Interviewer: The target is Replication factor C C-terminal domain-containing protein, from Peronosporaceae.

Target sequence: MTDGGFQAILRLGQGDMRRILNILQATSMAHDVVDEANVYLCTGNPLPKDVEAITHWLFNESFPVAVRKCAEMQKLKGYATSDILQDVYRYTTELELPPRCRMYLYDELAKLEHRLANGTTEELQLASLVAVFAIAREQMADAVAVSSAA

Starting nanobody, numbered sequentially: QVQLVESGGGSVQAGGSLRLSCAASGKTSSIKTMGWFRQAPGKEREGVAALIVRSGSAYYADSVKGRFTVSLDNAKNTVYLQMNSLKPEDTALYYCAAARNLLYRLNLPETYDYWGQGTQVTVSA

Co-folded model of the target and the binder:
């Protein structure tokens, strides 16, 4: 078992020793090595670097490109939109964001999480996530433009 | 606190390759993001590639995707930019940059804390 595999099991186990041991056993039975990649593959949780890629797309790609890239990743990897939303939110907590952008994002992500619980379609949910970030980016750009015009 | 020194620039014919190096020294454990930028005469400095240190994940400008590769050697505190299939429009002064923060926009020069002096890359037709 690699150090990366050990840390992944601890993170996903969330302090529950029965869950930690179950993840370890399932991963070791399915794979020759217990590393980070195999732990996430075995549990179906989004890989940390896939979450990084998605978050980068959300902040930096145009709406249609971001929707397409996120959808392709979701289809290829089988990630649930709710897991993507949760992990993207967690990733943004580590970012150096302008306070207004952070407040907007957290409010809108909470509203989106509520809508997901009410059974909207997976495709609509993913597009809504991308839209939240596209609006946040535009608001920061608009704030700079208004300041310059003054 | 952190000093960045680029090397590996030079002249090459179109279609050729160069490998740029950026050696970091000082308080390098504080760095969370590394980036490569370039500036051609009369143009604005533009982002070329970036790397998130903790994951090794790399991001590229559309103009260089598939041709350039960024990588990190943690043992040497050195980030590399492998530039293949070079074109005359790649001619520029190339800068290494580093940030203490995990950045949400990797191509914005103003978000980076530390800068190298630059290394010239010239690609002749």
């Amino acid at each position: 078992m690699t150090d990366g595999g050990f840390q992944a099991i601890l993170r996903l186990g969330q302090g529950d020793m029965r869950r930690i041991l179950n993840i370890l056993q399932a991963t070791s039975m399915a794979h020759d090595v217990v590393d980070e990649a195999n732990v996430y593959l075995c549990t179906g949780n989004p890989l940390p670097k896939d979450v990084e890629a998605i978050t980068h797309w959300l902040f930096n790609e145009s709406f249609p490109v971001a929707v397409r890239k996120c959808a392709e990743m979701q289809k290829l990897k089988g990630y649930a939109t709710s897991d993507i939303l949760q992990d993207v939110y967690r990733y943004t907590t580590e970012l150096e964001l302008p306070p207004r952008c952070r407040m907007y994002l957290y409010d809108e992500l909470a509203k989106l999480e509520h809508r997901l619980a009410n059974g909207t379609t997976e495709e609509l949910q993913l597009a809504s996530l991308v839209a939240v970030f596209a609006i946040a980016r535009e608001q920061m750009a608009d704030a700079v433009a208004v300041s310059s015009a003054a | 606190q952190v000093q960045l020194v680029e090397s590996g620039g030079g002249s090459v014919q179109a279609g050729g390759s160069l490998r740029l190096s950026c050696a970091a020294s000082g308080k390098t454990s504080s760095i969370k993001t590394m980036g490569w930028f370039r500036q051609a005469p009369g143009k604005e400095r533009e982002g070329v590639a970036a790397l998130i240190v903790r994951s090794g994940s790399a991001y590229y400008a559309d103009s260089v995707k598939g041709r350039f590769t960024v990588s990190l050697d943690n043992a040497k505190n050195t980030v590399y930019l492998q530039m293949n299939s070079l074109k005359p429009e790649d001619t520029a002064l190339y800068y290494c940059a580093a940030a203490r923060n995990l950045l949400y926009r990797l191509n914005l020069p103003e978000t980076y804390d530390y800068w190298g002096q630059g290394t010239q890359v010239t690609v002749s037709a």

Designer: All structures and binding effects here are computed estimates, with no experimental test behind them.

Interviewer: What happens when the binder changes Y to G at position 59 and R to N at position 105?

Designer: Y59 rests against the target's A53 and H56, and R105 hydrogen-bonds to its N60. This mutant is predicted to destabilize the complex severely. No reliable pose emerges, so neither loss can be singled out. The starting design remains the template.

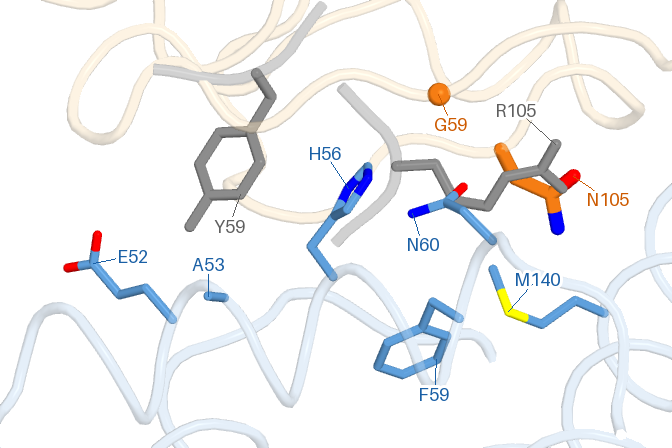
Y to G at position 59 and R to N at position 105 near target H56 and N60, with old side chains gray, new ones orange and target residues blue. Dashes in these pictures mark polar contacts in a single prediction; some don't hold up in repeat predictions, and the text doesn't count them.

Interviewer: What about N to R at position 101 with Y to G at position 104?

Designer: N101 touches the target's E96. Y104 lies against target F59, L95, L97, P98 and M140, with a backbone hydrogen bond to N60. The pair is expected to enhance affinity and becomes the template. R101 adds a salt bridge to E96, while G104 keeps the backbone bond. Binder R105 and E110 now reach target M140 and V144, respectively. Charge pairing may help, as may removing the ring to let the CDR3 loop settle.

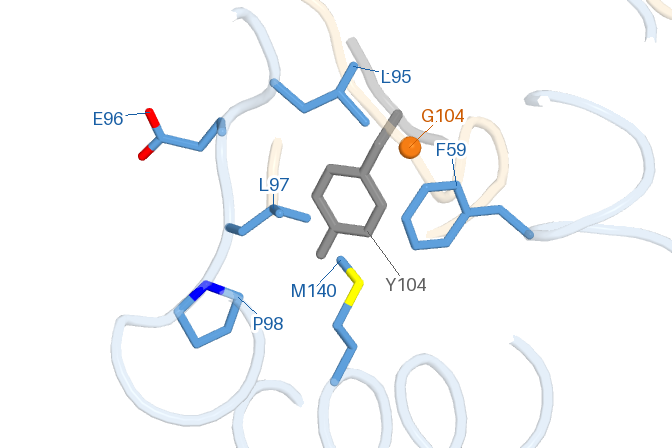
Y to G at position 104, with target F59, L95, L97, P98 and M140.

Interviewer: And T to E at position 33, R to Q at position 105 and L to W at position 106?

Designer: T33 has no steady contact. R105 touches target F59, R137 and M140 and hydrogen-bonds to the backbones of the first two, but sits near R137's positive charge. L106's backbone bonds to target N60. The mutant comes out ahead in the prediction, and all three substitutions carry forward. Q105 still touches F59 and R137 without the repulsion, a plausible benefit. W106 keeps the backbone bond and adds packing on N60, while E33 makes no lasting contact.

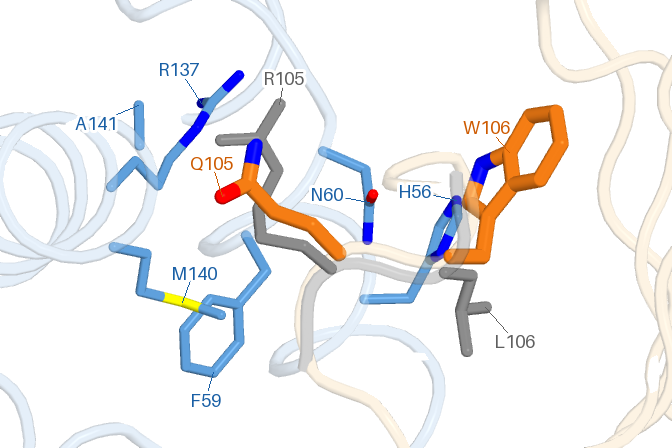
R to Q at position 105 and L to W at position 106, with target F59, N60 and R137.

Interviewer: How do T to L at position 111 and D to N at position 113 fare?

Designer: Neither original residue contacts the target consistently. The pair is predicted to stabilize the complex, giving a new template. L111 only grazes target E96 and M140, and N113 has no steady partner. Elsewhere, binder R101 gains a hydrogen bond to target T93's backbone and packs against L95, though Q105 loses F59 and W106 loses N60. The benefit may be indirect, through loop shape.

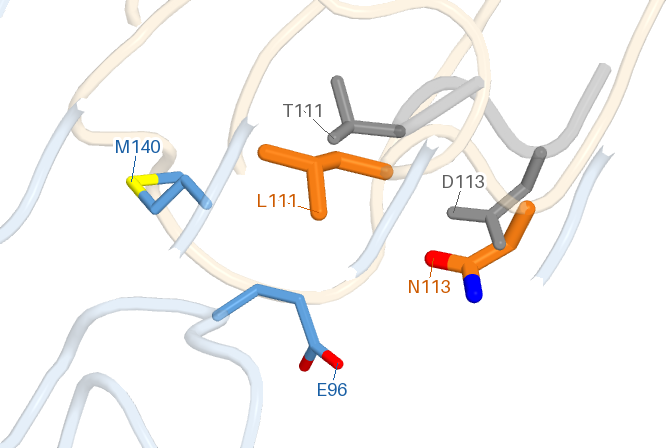
T to L at position 111 and D to N at position 113, with target E96 and M140.

Interviewer: Suppose we add S to I at position 57 and N to K at position 107?

Designer: S57 hydrogen-bonds to target E52, and N107 brushes target N60. This mutant comes out behind in the prediction, so the template stands. I57 packs against target K49 and E52, and K107 finds no stable contact. A greasy branch may suit that charged patch poorly, even though binder R54 gains a salt bridge to E52. The lysine could also contribute.

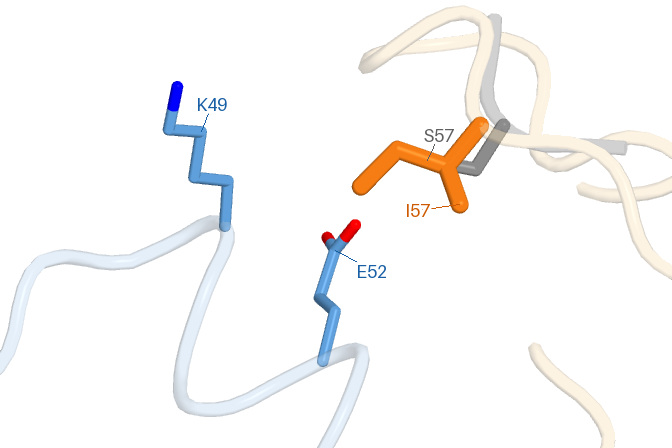
S to I at position 57, with target K49 and E52.

Interviewer: What of R to G at position 101 and G to Y at position 104?

Designer: R101 forms a salt bridge with target E96, packs against L95 and E96, and bonds to the T93 and L95 backbones, despite the target's like-charged R102 nearby. G104's backbone bonds to target N60. These substitutions are expected to reduce affinity sharply. G101 hardly reaches E96, and Y104 contacts target F59, L97 and M140 but loses the N60 bond. The ring's packing apparently cannot replace those polar interactions.

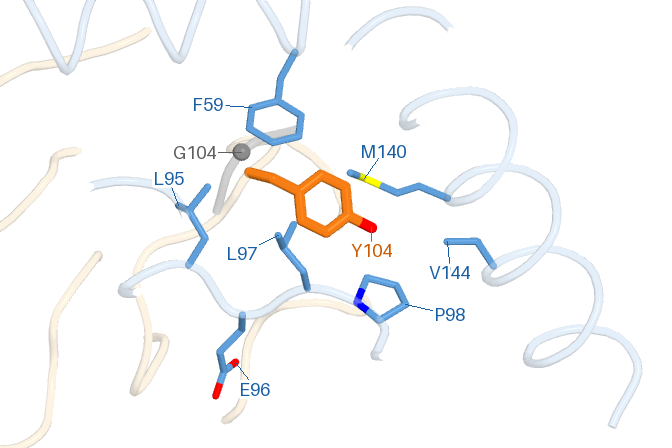
G to Y at position 104, with target F59, L97 and M140.

Interviewer: Then S to T at position 57 with R to T at position 101?

Designer: S57 bonds to target E52, while R101 grips the target from T93 to E96. The prediction puts this mutant behind the template. T57 preserves its hydrogen bond, but T101 merely touches E96, and binder E110 loses a hydrogen bond to target S148. Arginine's missing reach and charge are the likelier cause.

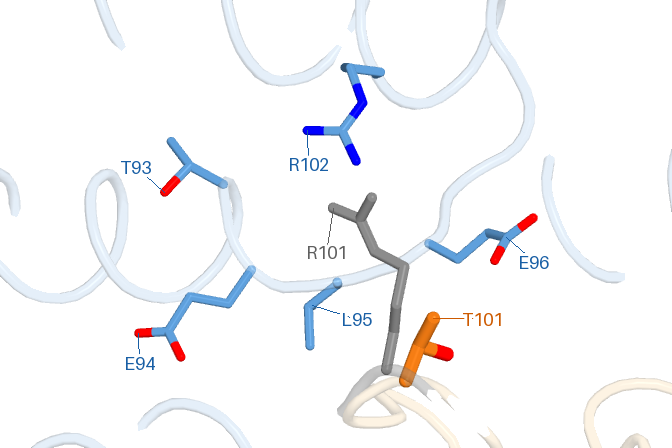
R to T at position 101, with target T93, L95 and E96.

Interviewer: How about R to H at position 101 and G to F at position 104?

Designer: Again we start from R101's network around target E96 and G104's bond to target N60. Strong destabilization of the complex is predicted. H101 hydrogen-bonds to E96 without a salt bridge, and binder L102 loses its backbone bond to E96. F104 keeps the N60 bond and packs against target F59, L97, M140 and V144. Extra hydrophobic contact again seems a poor trade for the arginine.

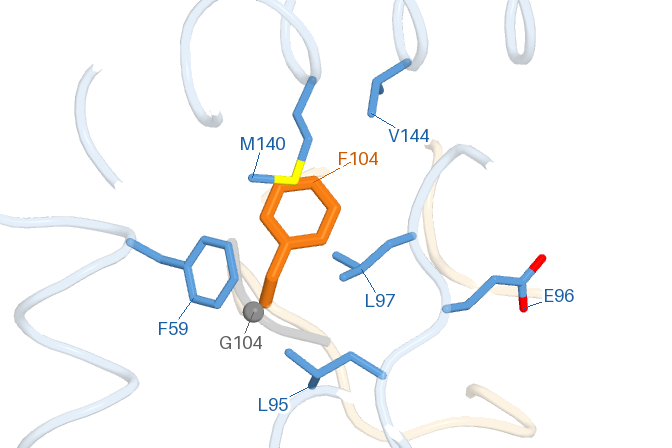
G to F at position 104, with target F59, L97, M140 and V144.

Interviewer: And R to N at position 101 with L to P at position 102?

Designer: Beside R101's hold on target E96, binder L102 packs against target Y91 and E94 and bonds backbone to backbone with E96. The mutant comes out far behind in the prediction. N101 hydrogen-bonds to E96, and P102 keeps the backbone bond but loses the packing. Binder R54's salt bridge to target E94 also disappears, as does E110's bond to S148. Several anchors probably weaken together.

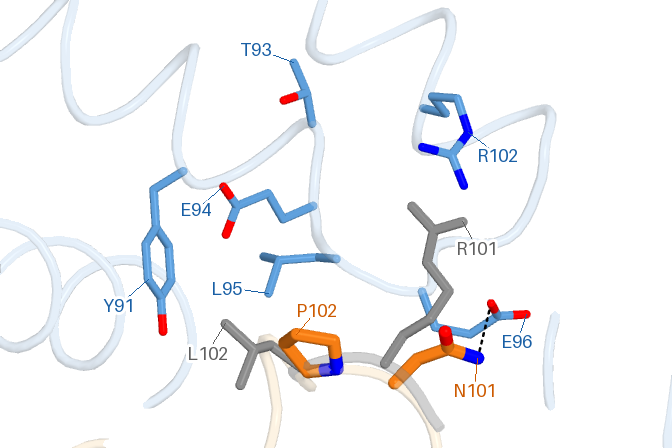
R to N at position 101 and L to P at position 102, with target Y91, E94 and E96.

Interviewer: What follows from S to G at position 57 and L to I at position 108?

Designer: S57 bonds to target E52, and L108 rests on target M140. Predicted affinity is essentially unchanged, and the template stays. G57 only skims target K49 and E52, but binder Y59 picks up a hydrogen bond to E52. I108 packs against target V144 instead. These replacement contacts may offset the losses.

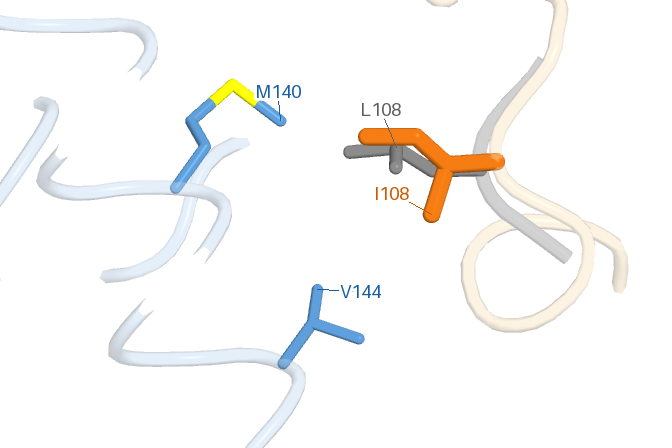
L to I at position 108, with target M140 and V144.

Interviewer: What if we make R to F at position 54 and Y to I at position 59?

Designer: R54 makes the salt bridge to target E94, and Y59 leans on target H56. A large reduction in affinity is expected, with no dependable pose to inspect. Phenylalanine cannot pair with an acid and isoleucine lacks a flat ring, so either could be responsible.

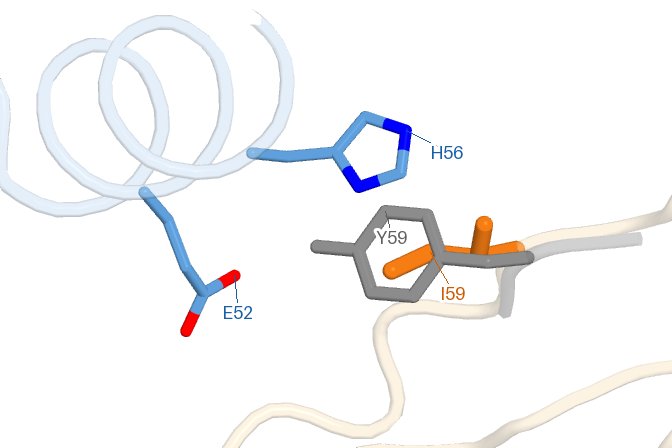
Y to I at position 59, with target E52 and H56.

Interviewer: And Y to L at position 59 with N to D at position 107?

Designer: Y59 packs against target H56, while N107 just grazes target N60. The pair is predicted to destabilize the complex greatly, and its placement is uncertain. Hydrophobicity alone may not replace tyrosine, although the added negative charge could also matter.

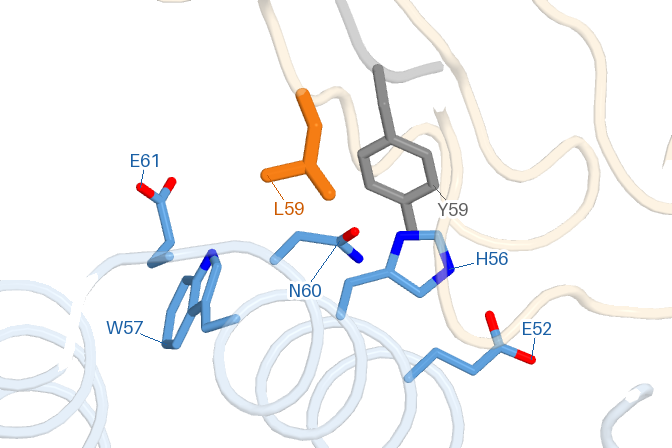
Y to L at position 59, with target E52, H56 and N60.

Interviewer: How does the binder take R to W at position 101 and L to Y at position 111?

Designer: R101 holds target T93, L95 and E96, and L111 lightly touches E96 and M140. In the prediction, this mutant falls far behind. The pose shifts, putting W101 against target L97 and P98 and Y111 against M140. Binder K32 and R54 now form salt bridges with E96, but R54 abandons E94, and binder I52 and S55 lose target E52. The bulky rings may not fit the original arrangement.

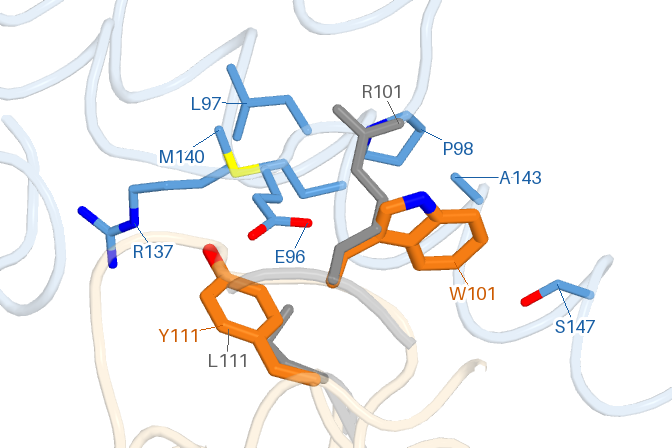
R to W at position 101 and L to Y at position 111, with the old binder overlaid on the new pose near target E96, L97, P98 and M140.

Interviewer: What about Y to N at position 59 and G to A at position 104?

Designer: Y59 contacts target H56, and G104's backbone bonds to target N60. This is expected to reduce affinity drastically, and the model settles on no convincing pose. Losing the ring is a plausible cause, so we cannot tell whether alanine alone would be tolerated.

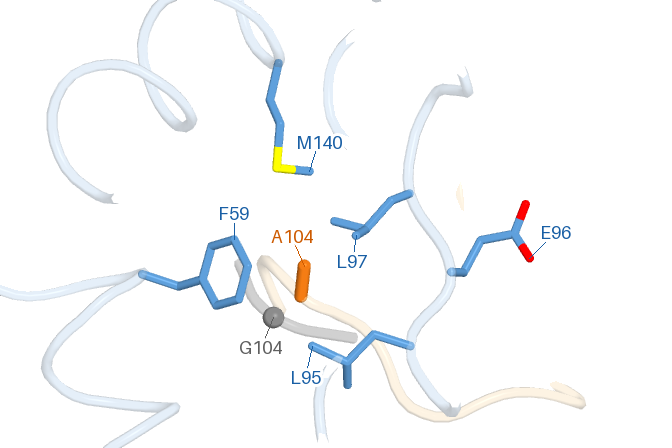
G to A at position 104, with target F59, L95 and M140.

Interviewer: And Y to N at position 59 with L to N at position 103?

Designer: Alongside Y59's contact with target H56, L103 makes glancing contact with target L95 and E96. The complex is predicted to be heavily destabilized, again without a trustworthy pose. Every mutant that replaces Y59 ends this way, which implicates the tyrosine, although each carries another substitution.

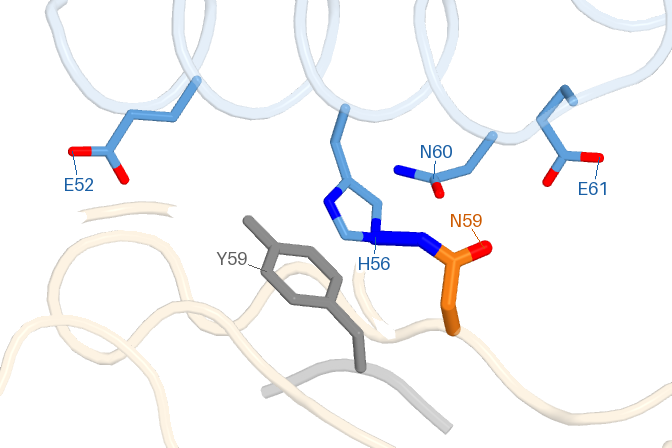
Y to N at position 59, with target E52, H56 and N60.

Interviewer: Which design is best overall?

Designer: The template carrying E33, R101, G104, Q105, W106, L111 and N113. It comes out far ahead of the start in the prediction, with moderate confidence in its interface.

Final sequence: QVQLVESGGGSVQAGGSLRLSCAASGKTSSIKEMGWFRQAPGKEREGVAALIVRSGSAYYADSVKGRFTVSLDNAKNTVYLQMNSLKPEDTALYYCAAARRLLGQWNLPELYNYWGQGTQVTVSA

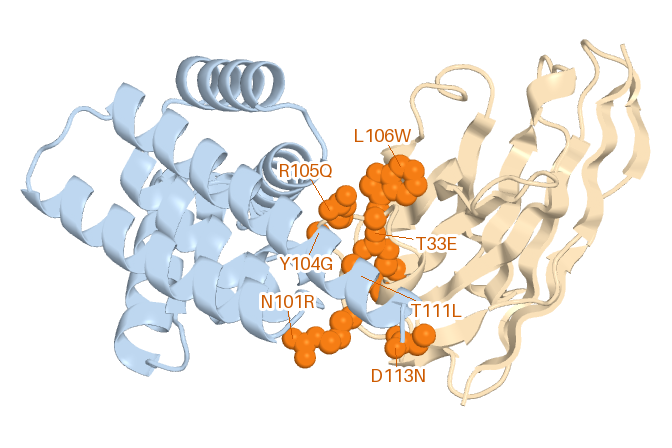
The whole final complex, with the target pale blue, the binder pale orange and side chains that differ from the start as orange spheres.

Interviewer: So what does this target want from a binder?

Designer: The predictions favor arginine at binder position 101, long enough to pair with target E96 while bonding to the neighboring backbone, and tyrosine at 59 against target H56. Binder R54 and L102 complete the hold around target Y91 and E94. Near target E52, the favored design has I52 for packing and serines at 55 and 57 for hydrogen bonds, though 57 has some latitude.

They also favor glycine at binder 104, bonding to target N60, and a neutral residue at 105 near target R137. An aliphatic side chain at 108 suits target M140 or V144, and binder E110 reaches target S148. Since substitutions come in groups, individual roles remain inferences. The modeled results argue against replacing R101 or Y59, or giving up their interactions for extra hydrophobic contact elsewhere.